# Tuning a nanobody against a Fic/DOC family protein

The surface this nanobody covers is mostly helical, with a short strand and a few loops at its margins, and it mixes hydrophobic side chains with charged ones. It belongs to a Fic/DOC family protein from Methanomethylovorans. Every structure and every effect on binding described here comes from computation, and none has been measured.

The target sequence: MYIVTADNIKDIHDEVIANSGGSPGVLIIGTLEHISFECNRKQRAFVKAAVALHGVVTMHPFFDGNKRTGLAIAYVILRSHGYELQAEEEDIIDFLLQVACYKVDLKGVEEWFRKSTVRA

The starting nanobody, a VHH of 116 residues: QVQLQESGGGLVQAGGSLRLSCVASGRTLRPLDMVWFRQAPGKERKFVAAIFLSYTNYAESVKGRFTISRDNAKNTVHLQMNSLKPEDTAVYYCHSFDISNFRFYWGKGTQVTVSS

Co-folded model of the target and the binder:
Amino acid sequence: MYIVTADNIKDIHDEVIANSGGSPGVLIIGTLEHISFECNRKQRAFVKAAVALHGVVTMHPFFDGNKRTGLAIAYVILRSHGYELQAEEEDIIDFLLQVACYKVDLKGVEEWFRKSTVRA
Amino acid sequence: QVQLQESGGGLVQAGGSLRLSCVASGRTLRPLDMVWFRQAPGKERKFVAAIFLSYTNYAESVKGRFTISRDNAKNTVHLQMNSLKPEDTAVYYCHSFDISNFRFYWGKGTQVTVSS
Repeated sequence: MYIVTADNIKDIHDEVIANSGGSPGVLIIGTLEHISFECNRKQRAFVKAAVALHGVVTMHPFFDGNKRTGLAIAYVILRSHGYELQAEEEDIIDFLLQVACYKVDLKGVEEWFRKSTVRA
Repeated sequence: QVQLQESGGGLVQAGGSLRLSCVASGRTLRPLDMVWFRQAPGKERKFVAAIFLSYTNYAESVKGRFTISRDNAKNTVHLQMNSLKPEDTAVYYCHSFDISNFRFYWGKGTQVTVSS
């Protein structure tokens, strides 16, 4: 997925909620459009994925599932650029909590992806 | 919980075709990502093709020859492999990432052998 749209992010969120529960729905549609626009301005895989994850997790475009959705869209971006996520479940959870608590900025997310992925 | 089972492998001559299937079972898996990997003897496992909702992507070595598709009603993903070459010989694995639990699932693999 080299082109990210607000509809893509929403479709991913719908799937996340269907699999794990929580309240469906977009809290702020303009935030989704902003995140997709910023993602599509980046060409490097880790930067594009970092914008998506950090944006969804910190800007909260959805009522529920922002952390899982942020990871899911970033995961798809990385996969489409030939990278496979390789991290322990506990490390993923801790990372997402740190991003949600504003303890990891955009550059920190990019660096986490670089060390947590391998070339597929 | 989630179990993946591949089928459709076999022996085929170069230029031929095979259709692989991957059936997901167990707890309802709504795959955000269903992926085919392959592993040749003595080599690392390599990405082949992926499908997420309606979006697909392919390894450059298979683009134009392989097509991935999904039948959500049957929880099945297919890999149509055309114009097969000896270098496509490998065990083909299906793979899924369960975002809900942050868990990775692998099938047991199906052998594809392409003779010259």

Numbering runs sequentially along each chain and follows no antibody scheme. At the start, the binder's CDR1 pairs Arg30 with target Glu15 and Asp33 with target Arg79. CDR2 reaches the target's Met1, Asn8 and Val76, while CDR3 lies across its Arg68, Leu71, Tyr75 and their neighbours. Each candidate is made from the running best and compared with it.

## 1. What does glutamine do at position 57?

N57Q lengthens a CDR2 asparagine that only grazes target Arg79 and Ser80. The change is predicted to strengthen binding, and this candidate becomes the running best. Gln57 hydrogen-bonds to the backbone of Arg79 and rests against Ser80, while binder Ile99 picks up target Val16. The extra methylene probably brings the amide within reach of its partner.

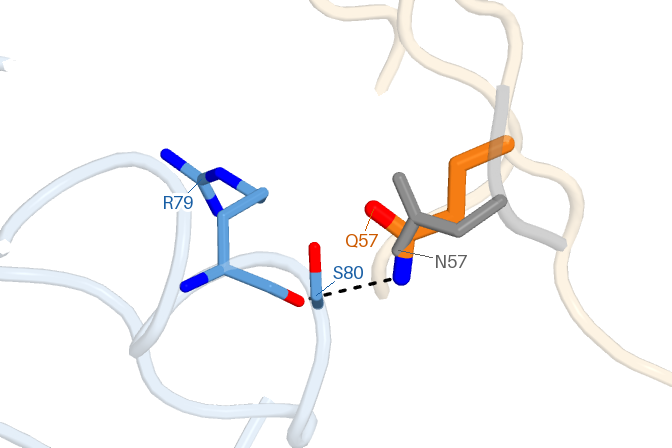
N57Q beside target Arg79 and Ser80, with the old side chain in gray, the new one in orange and target residues in blue. Throughout, dashed lines are the polar contacts of just the one model drawn; only those that persist from model to model count as bonds in the text.

## 2. How does a polar side chain fare at position 99?

I99Q replaces a CDR3 isoleucine that sits against target Val16, Arg68, Leu71 and Ala72. The modelled interaction gets much weaker. No reliable binding pose emerges, so there are no new contacts to inspect, but an amide is plausibly a poor match for such hydrophobic surroundings.

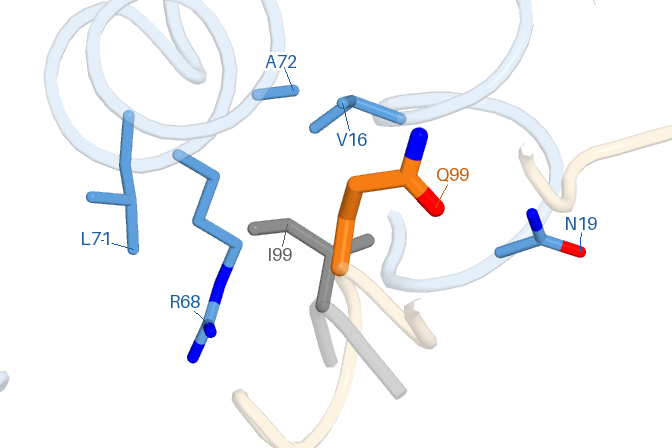
I99Q with target Val16, Asn19, Arg68, Leu71 and Ala72.

## 3. What follows from adding a hydroxyl at position 104?

F104Y alters a CDR3 phenylalanine that leans on target Leu85. Predicted binding weakens sharply. Tyr104 keeps that contact and adds hydrogen bonds to the backbone of Leu85 and Ala87, though binder Ile99 loses target Val16. The new bonds may not repay the cost of stripping water from the hydroxyl, or may pull the loop out of place.

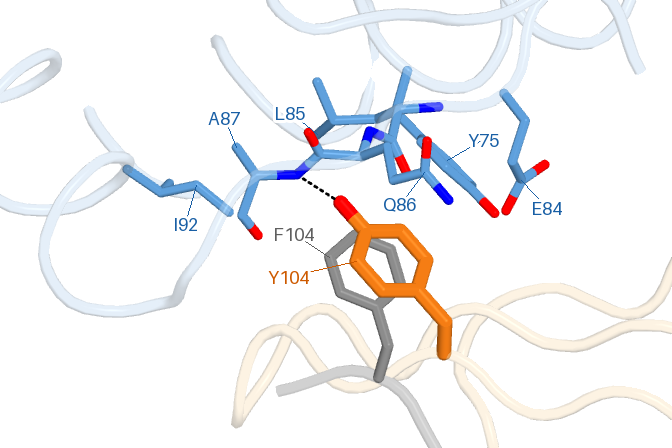
F104Y near target Glu84, Leu85, Gln86 and Ala87.

## 4. What about valine at 99 with tyrosine at 102?

I99V/F102Y makes two changes in CDR3. Ile99 touches target Val16, Arg68, Leu71 and Ala72, and Phe102 touches target Arg68, Leu71, Glu89, Ile92, Ile93 and Leu96. Together they are predicted to strengthen binding, and both carry forward.

Val99 now contacts only Ala72, while Tyr102 keeps the old ring's partners except Glu89. One position stays hydrophobic and the other aromatic, but the contacts do not explain the gain, and neither change can be credited alone.

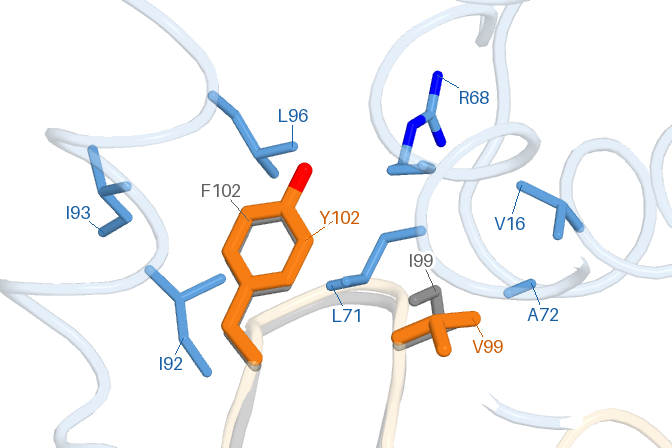
I99V/F102Y among target Val16, Arg68, Leu71, Ala72, Ile92, Ile93 and Leu96.

## 5. How does isoleucine compare with phenylalanine at 97?

F97I removes a CDR3 ring nestled among target Leu71, Tyr75, Leu85 and Ile92. The result is a far weaker modelled interaction, and the binder finds no dependable pose. Isoleucine is hydrophobic too, so the site probably needs the reach and flat shape of the ring.

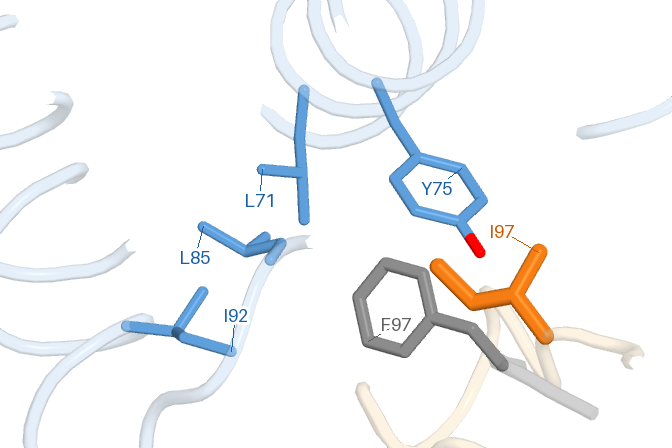
F97I with target Leu71, Tyr75, Leu85 and Ile92.

## 6. What does proline do in the same place?

F97P replaces that same ring, the partner of target Leu71, Tyr75, Leu85 and Ile92. Binding is predicted to weaken greatly. Pro97 reaches only Tyr75, which binder Val99 now also touches. Elsewhere, binder Asp33 loses its hydrogen bond and packing with Tyr75, and binder Arg103 stops packing against target Glu89. Proline likely leaves the site underfilled while constraining the loop.

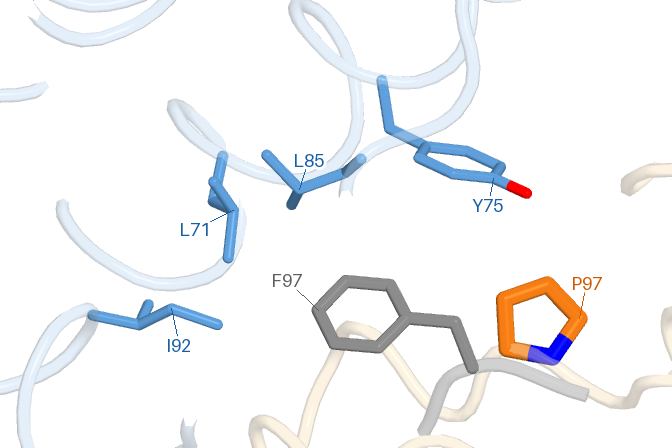
F97P against target Leu71, Tyr75, Leu85 and Ile92.

## 7. What happens with a negative charge at position 55?

Y55E swaps out a CDR2 tyrosine that lies against target Met1. The modelled interaction becomes much weaker. Glu55 hardly reaches Met1, which suggests that a flexible carboxylate cannot replace the ring's broad packing surface.

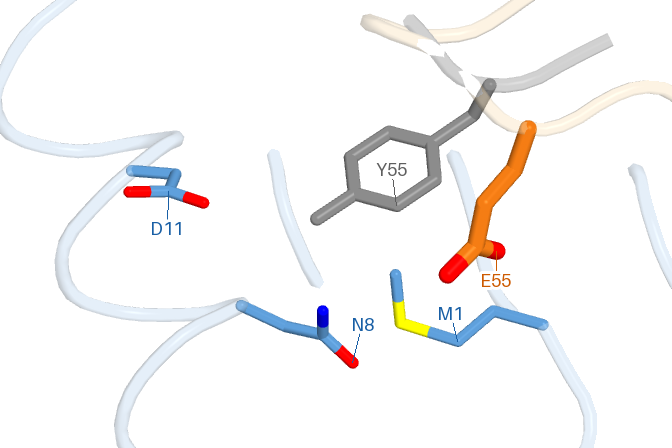
Y55E near target Met1, Asn8 and Asp11.

## 8. What does arginine do at position 29?

L29R changes a CDR1 leucine that has no lasting contact with the target. Predicted binding stays about the same, so the running best keeps its leucine. Arg29 finds no steady partner either, which is probably why so different a side chain matters so little.

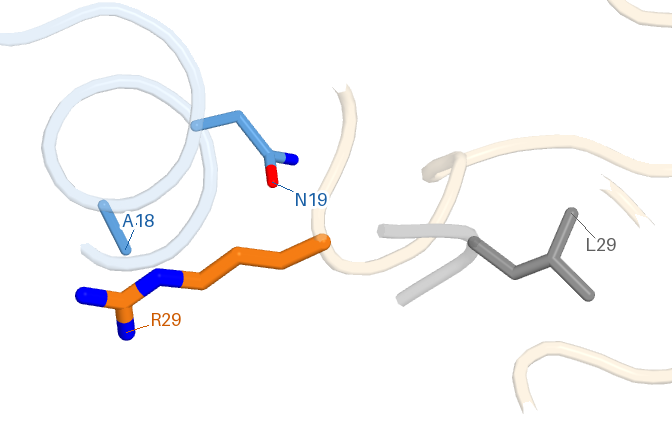
L29R near target Ala18 and Asn19, with the old binder laid onto the new pose.

## 9. How do valine at 97 and threonine at 100 fare together?

F97V/S100T puts two beta-branched residues into CDR3. Phe97 contacts target Leu71, Tyr75, Leu85 and Ile92, and Ser100 contacts target Ser20. The pair is predicted to weaken binding severely, and no convincing pose forms. Losing the ring would fit the other results at 97, but the share due to Thr100 is unknown.

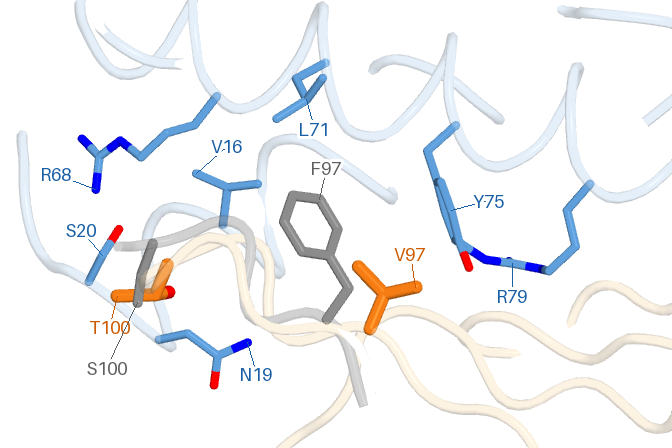
F97V/S100T with target Asn19, Ser20, Leu71 and Tyr75.

## 10. What about threonine at 57 with leucine at 102?

Q57T/Y102L shrinks two side chains. Gln57 lies against target Arg79 and Ser80, and Tyr102 spans target Arg68, Leu71, Ile92, Ile93 and Leu96. Modelled binding is far weaker. Thr57 retains only Ser80 and Leu102 only Ile93, although binder Tyr55 gains target Asn8. Both replacements seem too short for their sites, and either could drive the loss.

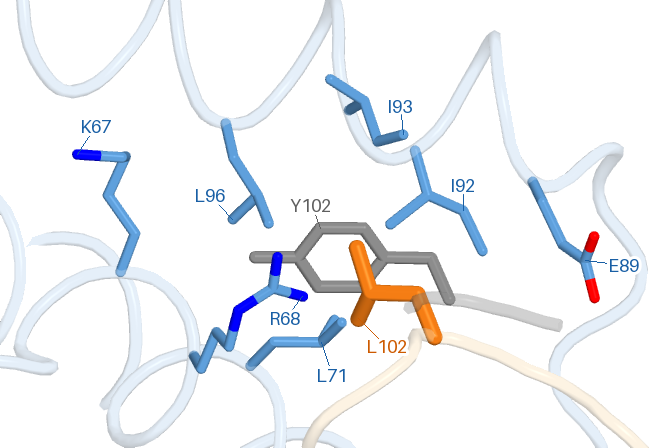
Y102L with target Arg68, Leu71, Ile92, Ile93 and Leu96.

## 11. What do histidine at 55 and arginine at 102 do?

Y55H/Y102R replaces two tyrosines, one on target Met1 and the other on target Arg68, Leu71, Ile92, Ile93 and Leu96. The modelled interaction weakens drastically, leaving no trustworthy pose. Arg102 would bring positive charge to a hydrophobic patch beside target Lys67 and Arg68, and His55 offers a smaller, more polar ring. Their effects cannot be separated.

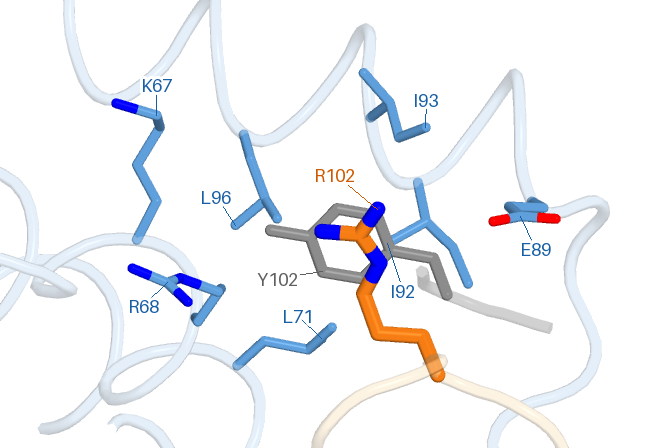
Y102R with target Lys67, Arg68, Leu71, Ile92, Ile93 and Leu96.

## 12. What is the effect of proline at position 98?

D98P changes a CDR3 aspartate that makes no consistent target contact. It is predicted to weaken binding greatly. Pro98 has no steady contact either, but neighbouring Phe97 loses target Ile92, while binder Phe52 gains target Tyr2. Proline restricts the backbone and lacks an amide hydrogen, so it may distort the loop that positions Phe97.

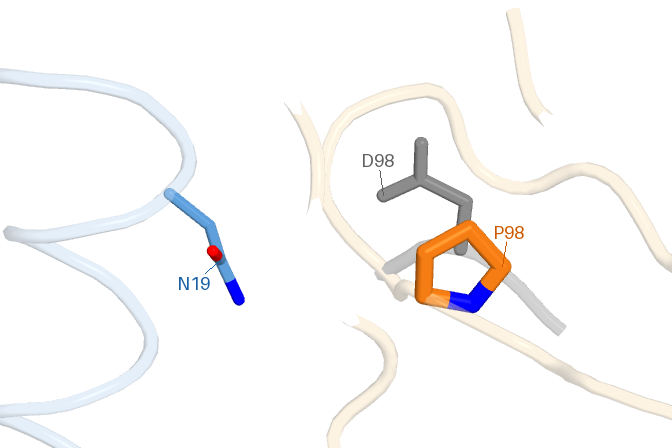
D98P near target Asn19.

## 13. How does serine fare at position 55?

Y55S trades the CDR2 ring on target Met1 for a small polar side chain. Predicted binding falls steeply. Ser55 merely brushes target Tyr2, and the binder's Phe47, Gln57 and Phe97 lose packing against the target's Ala120, Arg79 and Ile92, respectively. Such scattered losses suggest that the tyrosine helps seat the whole nanobody.

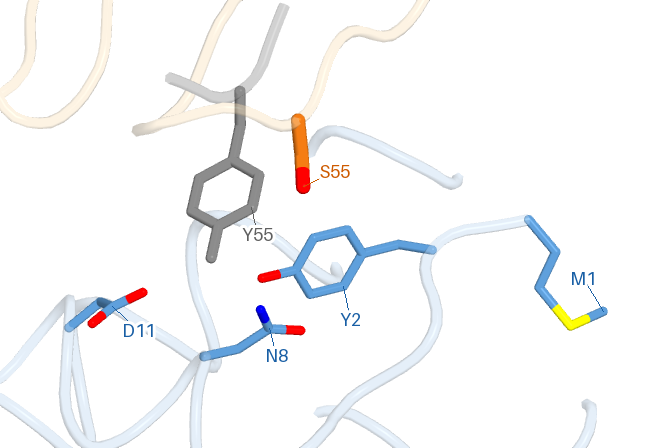
Y55S near target Met1, Tyr2, Asn8 and Asp11.

## 14. What does a positive charge do at position 104?

F104R replaces the CDR3 phenylalanine that now touches target Leu85 and Ile92. The modelled interaction gets weaker, though the drop is smaller than the one with tyrosine. Arg104 forms a salt bridge with target Glu84, hydrogen-bonds to the backbone of Leu85 and Ala87, and lies against Gln86. As with tyrosine, the polar bonds apparently fail to match what a plain hydrophobic ring provides.

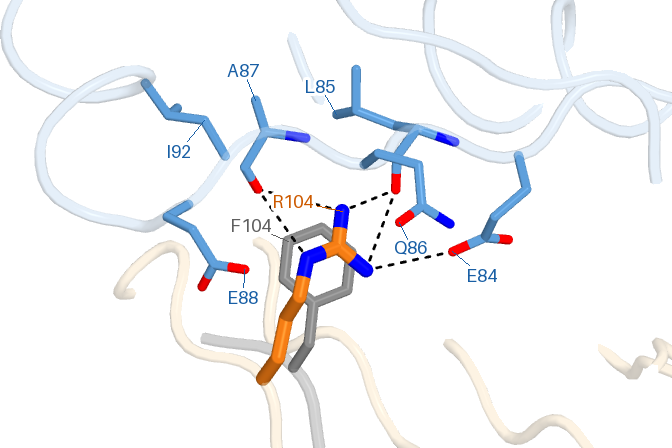
F104R with target Glu84, Leu85, Gln86, Ala87 and Ile92.

## 15. How does a larger ring sit at position 102?

Y102W enlarges the CDR3 side chain that covers target Arg68, Leu71, Ile92, Ile93 and Leu96. Binding is predicted to be much weaker. Trp102 keeps those partners and adds Lys67, but binder Phe97 loses target Leu85 and Ile92, and binder Val99 loses target Ala72. The bulky indole probably fits at the expense of its neighbours.

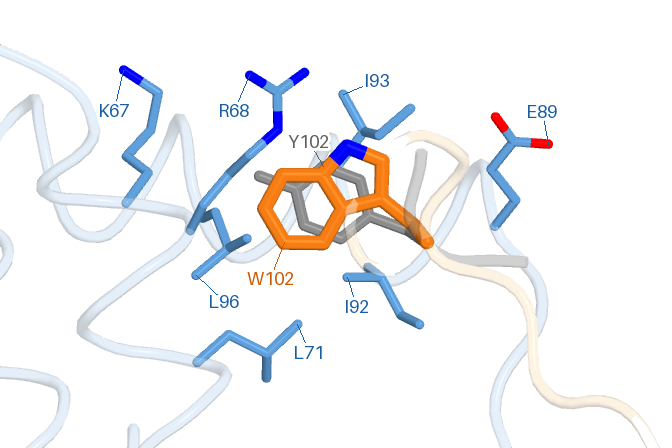
Y102W among target Lys67, Arg68, Leu71, Ile92, Ile93 and Leu96.

## 16. What does serine do at position 33?

D33S removes a CDR1 aspartate that hydrogen-bonds to target Tyr75, packs against it, and forms a salt bridge with target Arg79. The change is predicted to strengthen binding and joins the running best. Ser33 only skims Tyr75, and binder Gln57 loses packing against Arg79. These losses do not explain the gain. One possibility is that partly burying the carboxylate costs more than its bonds return.

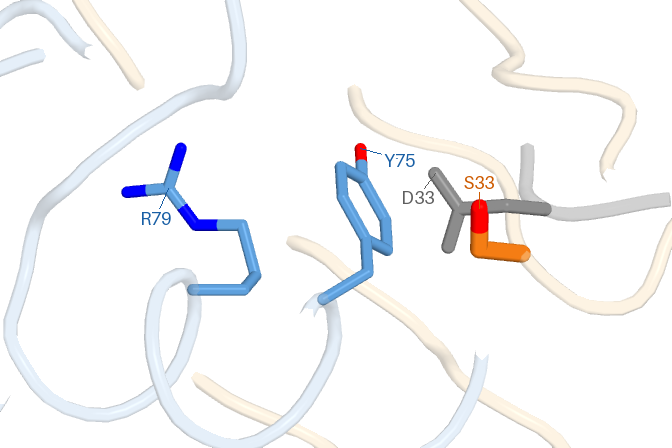
D33S beside target Tyr75 and Arg79.

## 17. How does leucine compare with tyrosine at 55?

Y55L replaces the CDR2 tyrosine, which in the running best now lies against target Tyr2, Val76 and Ser80. The modelled interaction gets far weaker. Leu55 keeps only Tyr2, and the binder's Ala50 and Phe52 lose the target's Arg79 and Tyr75, respectively. The binder's Arg30, Leu32 and Val99 gain packing on the target's Glu15, Ala72 and Arg68, in that order, hinting at a shifted pose. Hydrophobicity alone seems unable to replace the tyrosine's size and shape.

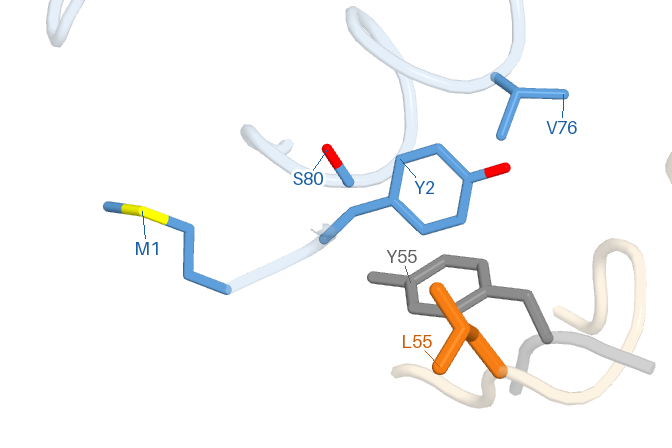
Y55L with target Met1, Tyr2, Val76 and Ser80.

## The resulting design

The best design overall is candidate 16, which carries D33S/N57Q/I99V/F102Y. It is predicted to bind far more strongly than the starting nanobody, and its interface is modelled with confidence.

Its sequence: QVQLQESGGGLVQAGGSLRLSCVASGRTLRPLSMVWFRQAPGKERKFVAAIFLSYTQYAESVKGRFTISRDNAKNTVHLQMNSLKPEDTAVYYCHSFDVSNYRFYWGKGTQVTVSS

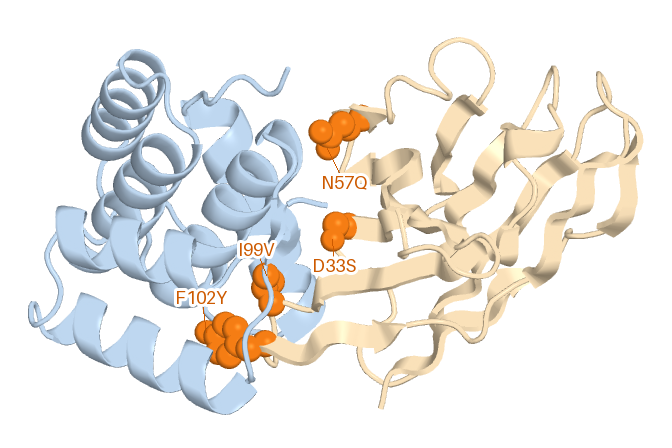
The final complex, with the target in pale blue, the binder in pale orange and side chains that differ from the start as orange spheres.

## What this target wants from a binder

The predictions favor a hydrophobic CDR3 with closely fitted rings. Binder Phe97 covers target Leu71, Tyr75, Leu85 and Ile92, while Phe104 rests on Leu85. Position 102 suits a single aromatic ring, tyrosine in the best design, over target Arg68, Leu71, Ile92, Ile93 and Leu96. Position 99 suits a compact hydrophobic residue against target Ala72.

In CDR2, the predictions favor tyrosine at 55, against target Tyr2, Val76 and Ser80, and glutamine at 57, long enough to hydrogen-bond to the backbone of target Arg79 and Ser80. In CDR1, they prefer a small, neutral serine to aspartate at 33. Binder Phe52 and Leu53 add packing around target Ile12, and salt bridges join binder Arg30 to target Glu15 and binder Arg103 to target Glu89, though none of those four binder positions is varied here.

The changes to avoid, on these predictions, are loss of the ring at 55 or 97, proline at 98, glutamine at 99, tryptophan at 102, and tyrosine or arginine at 104. On this surface, an added hydrogen bond or salt bridge appears worthwhile only when the surrounding hydrophobic fit survives.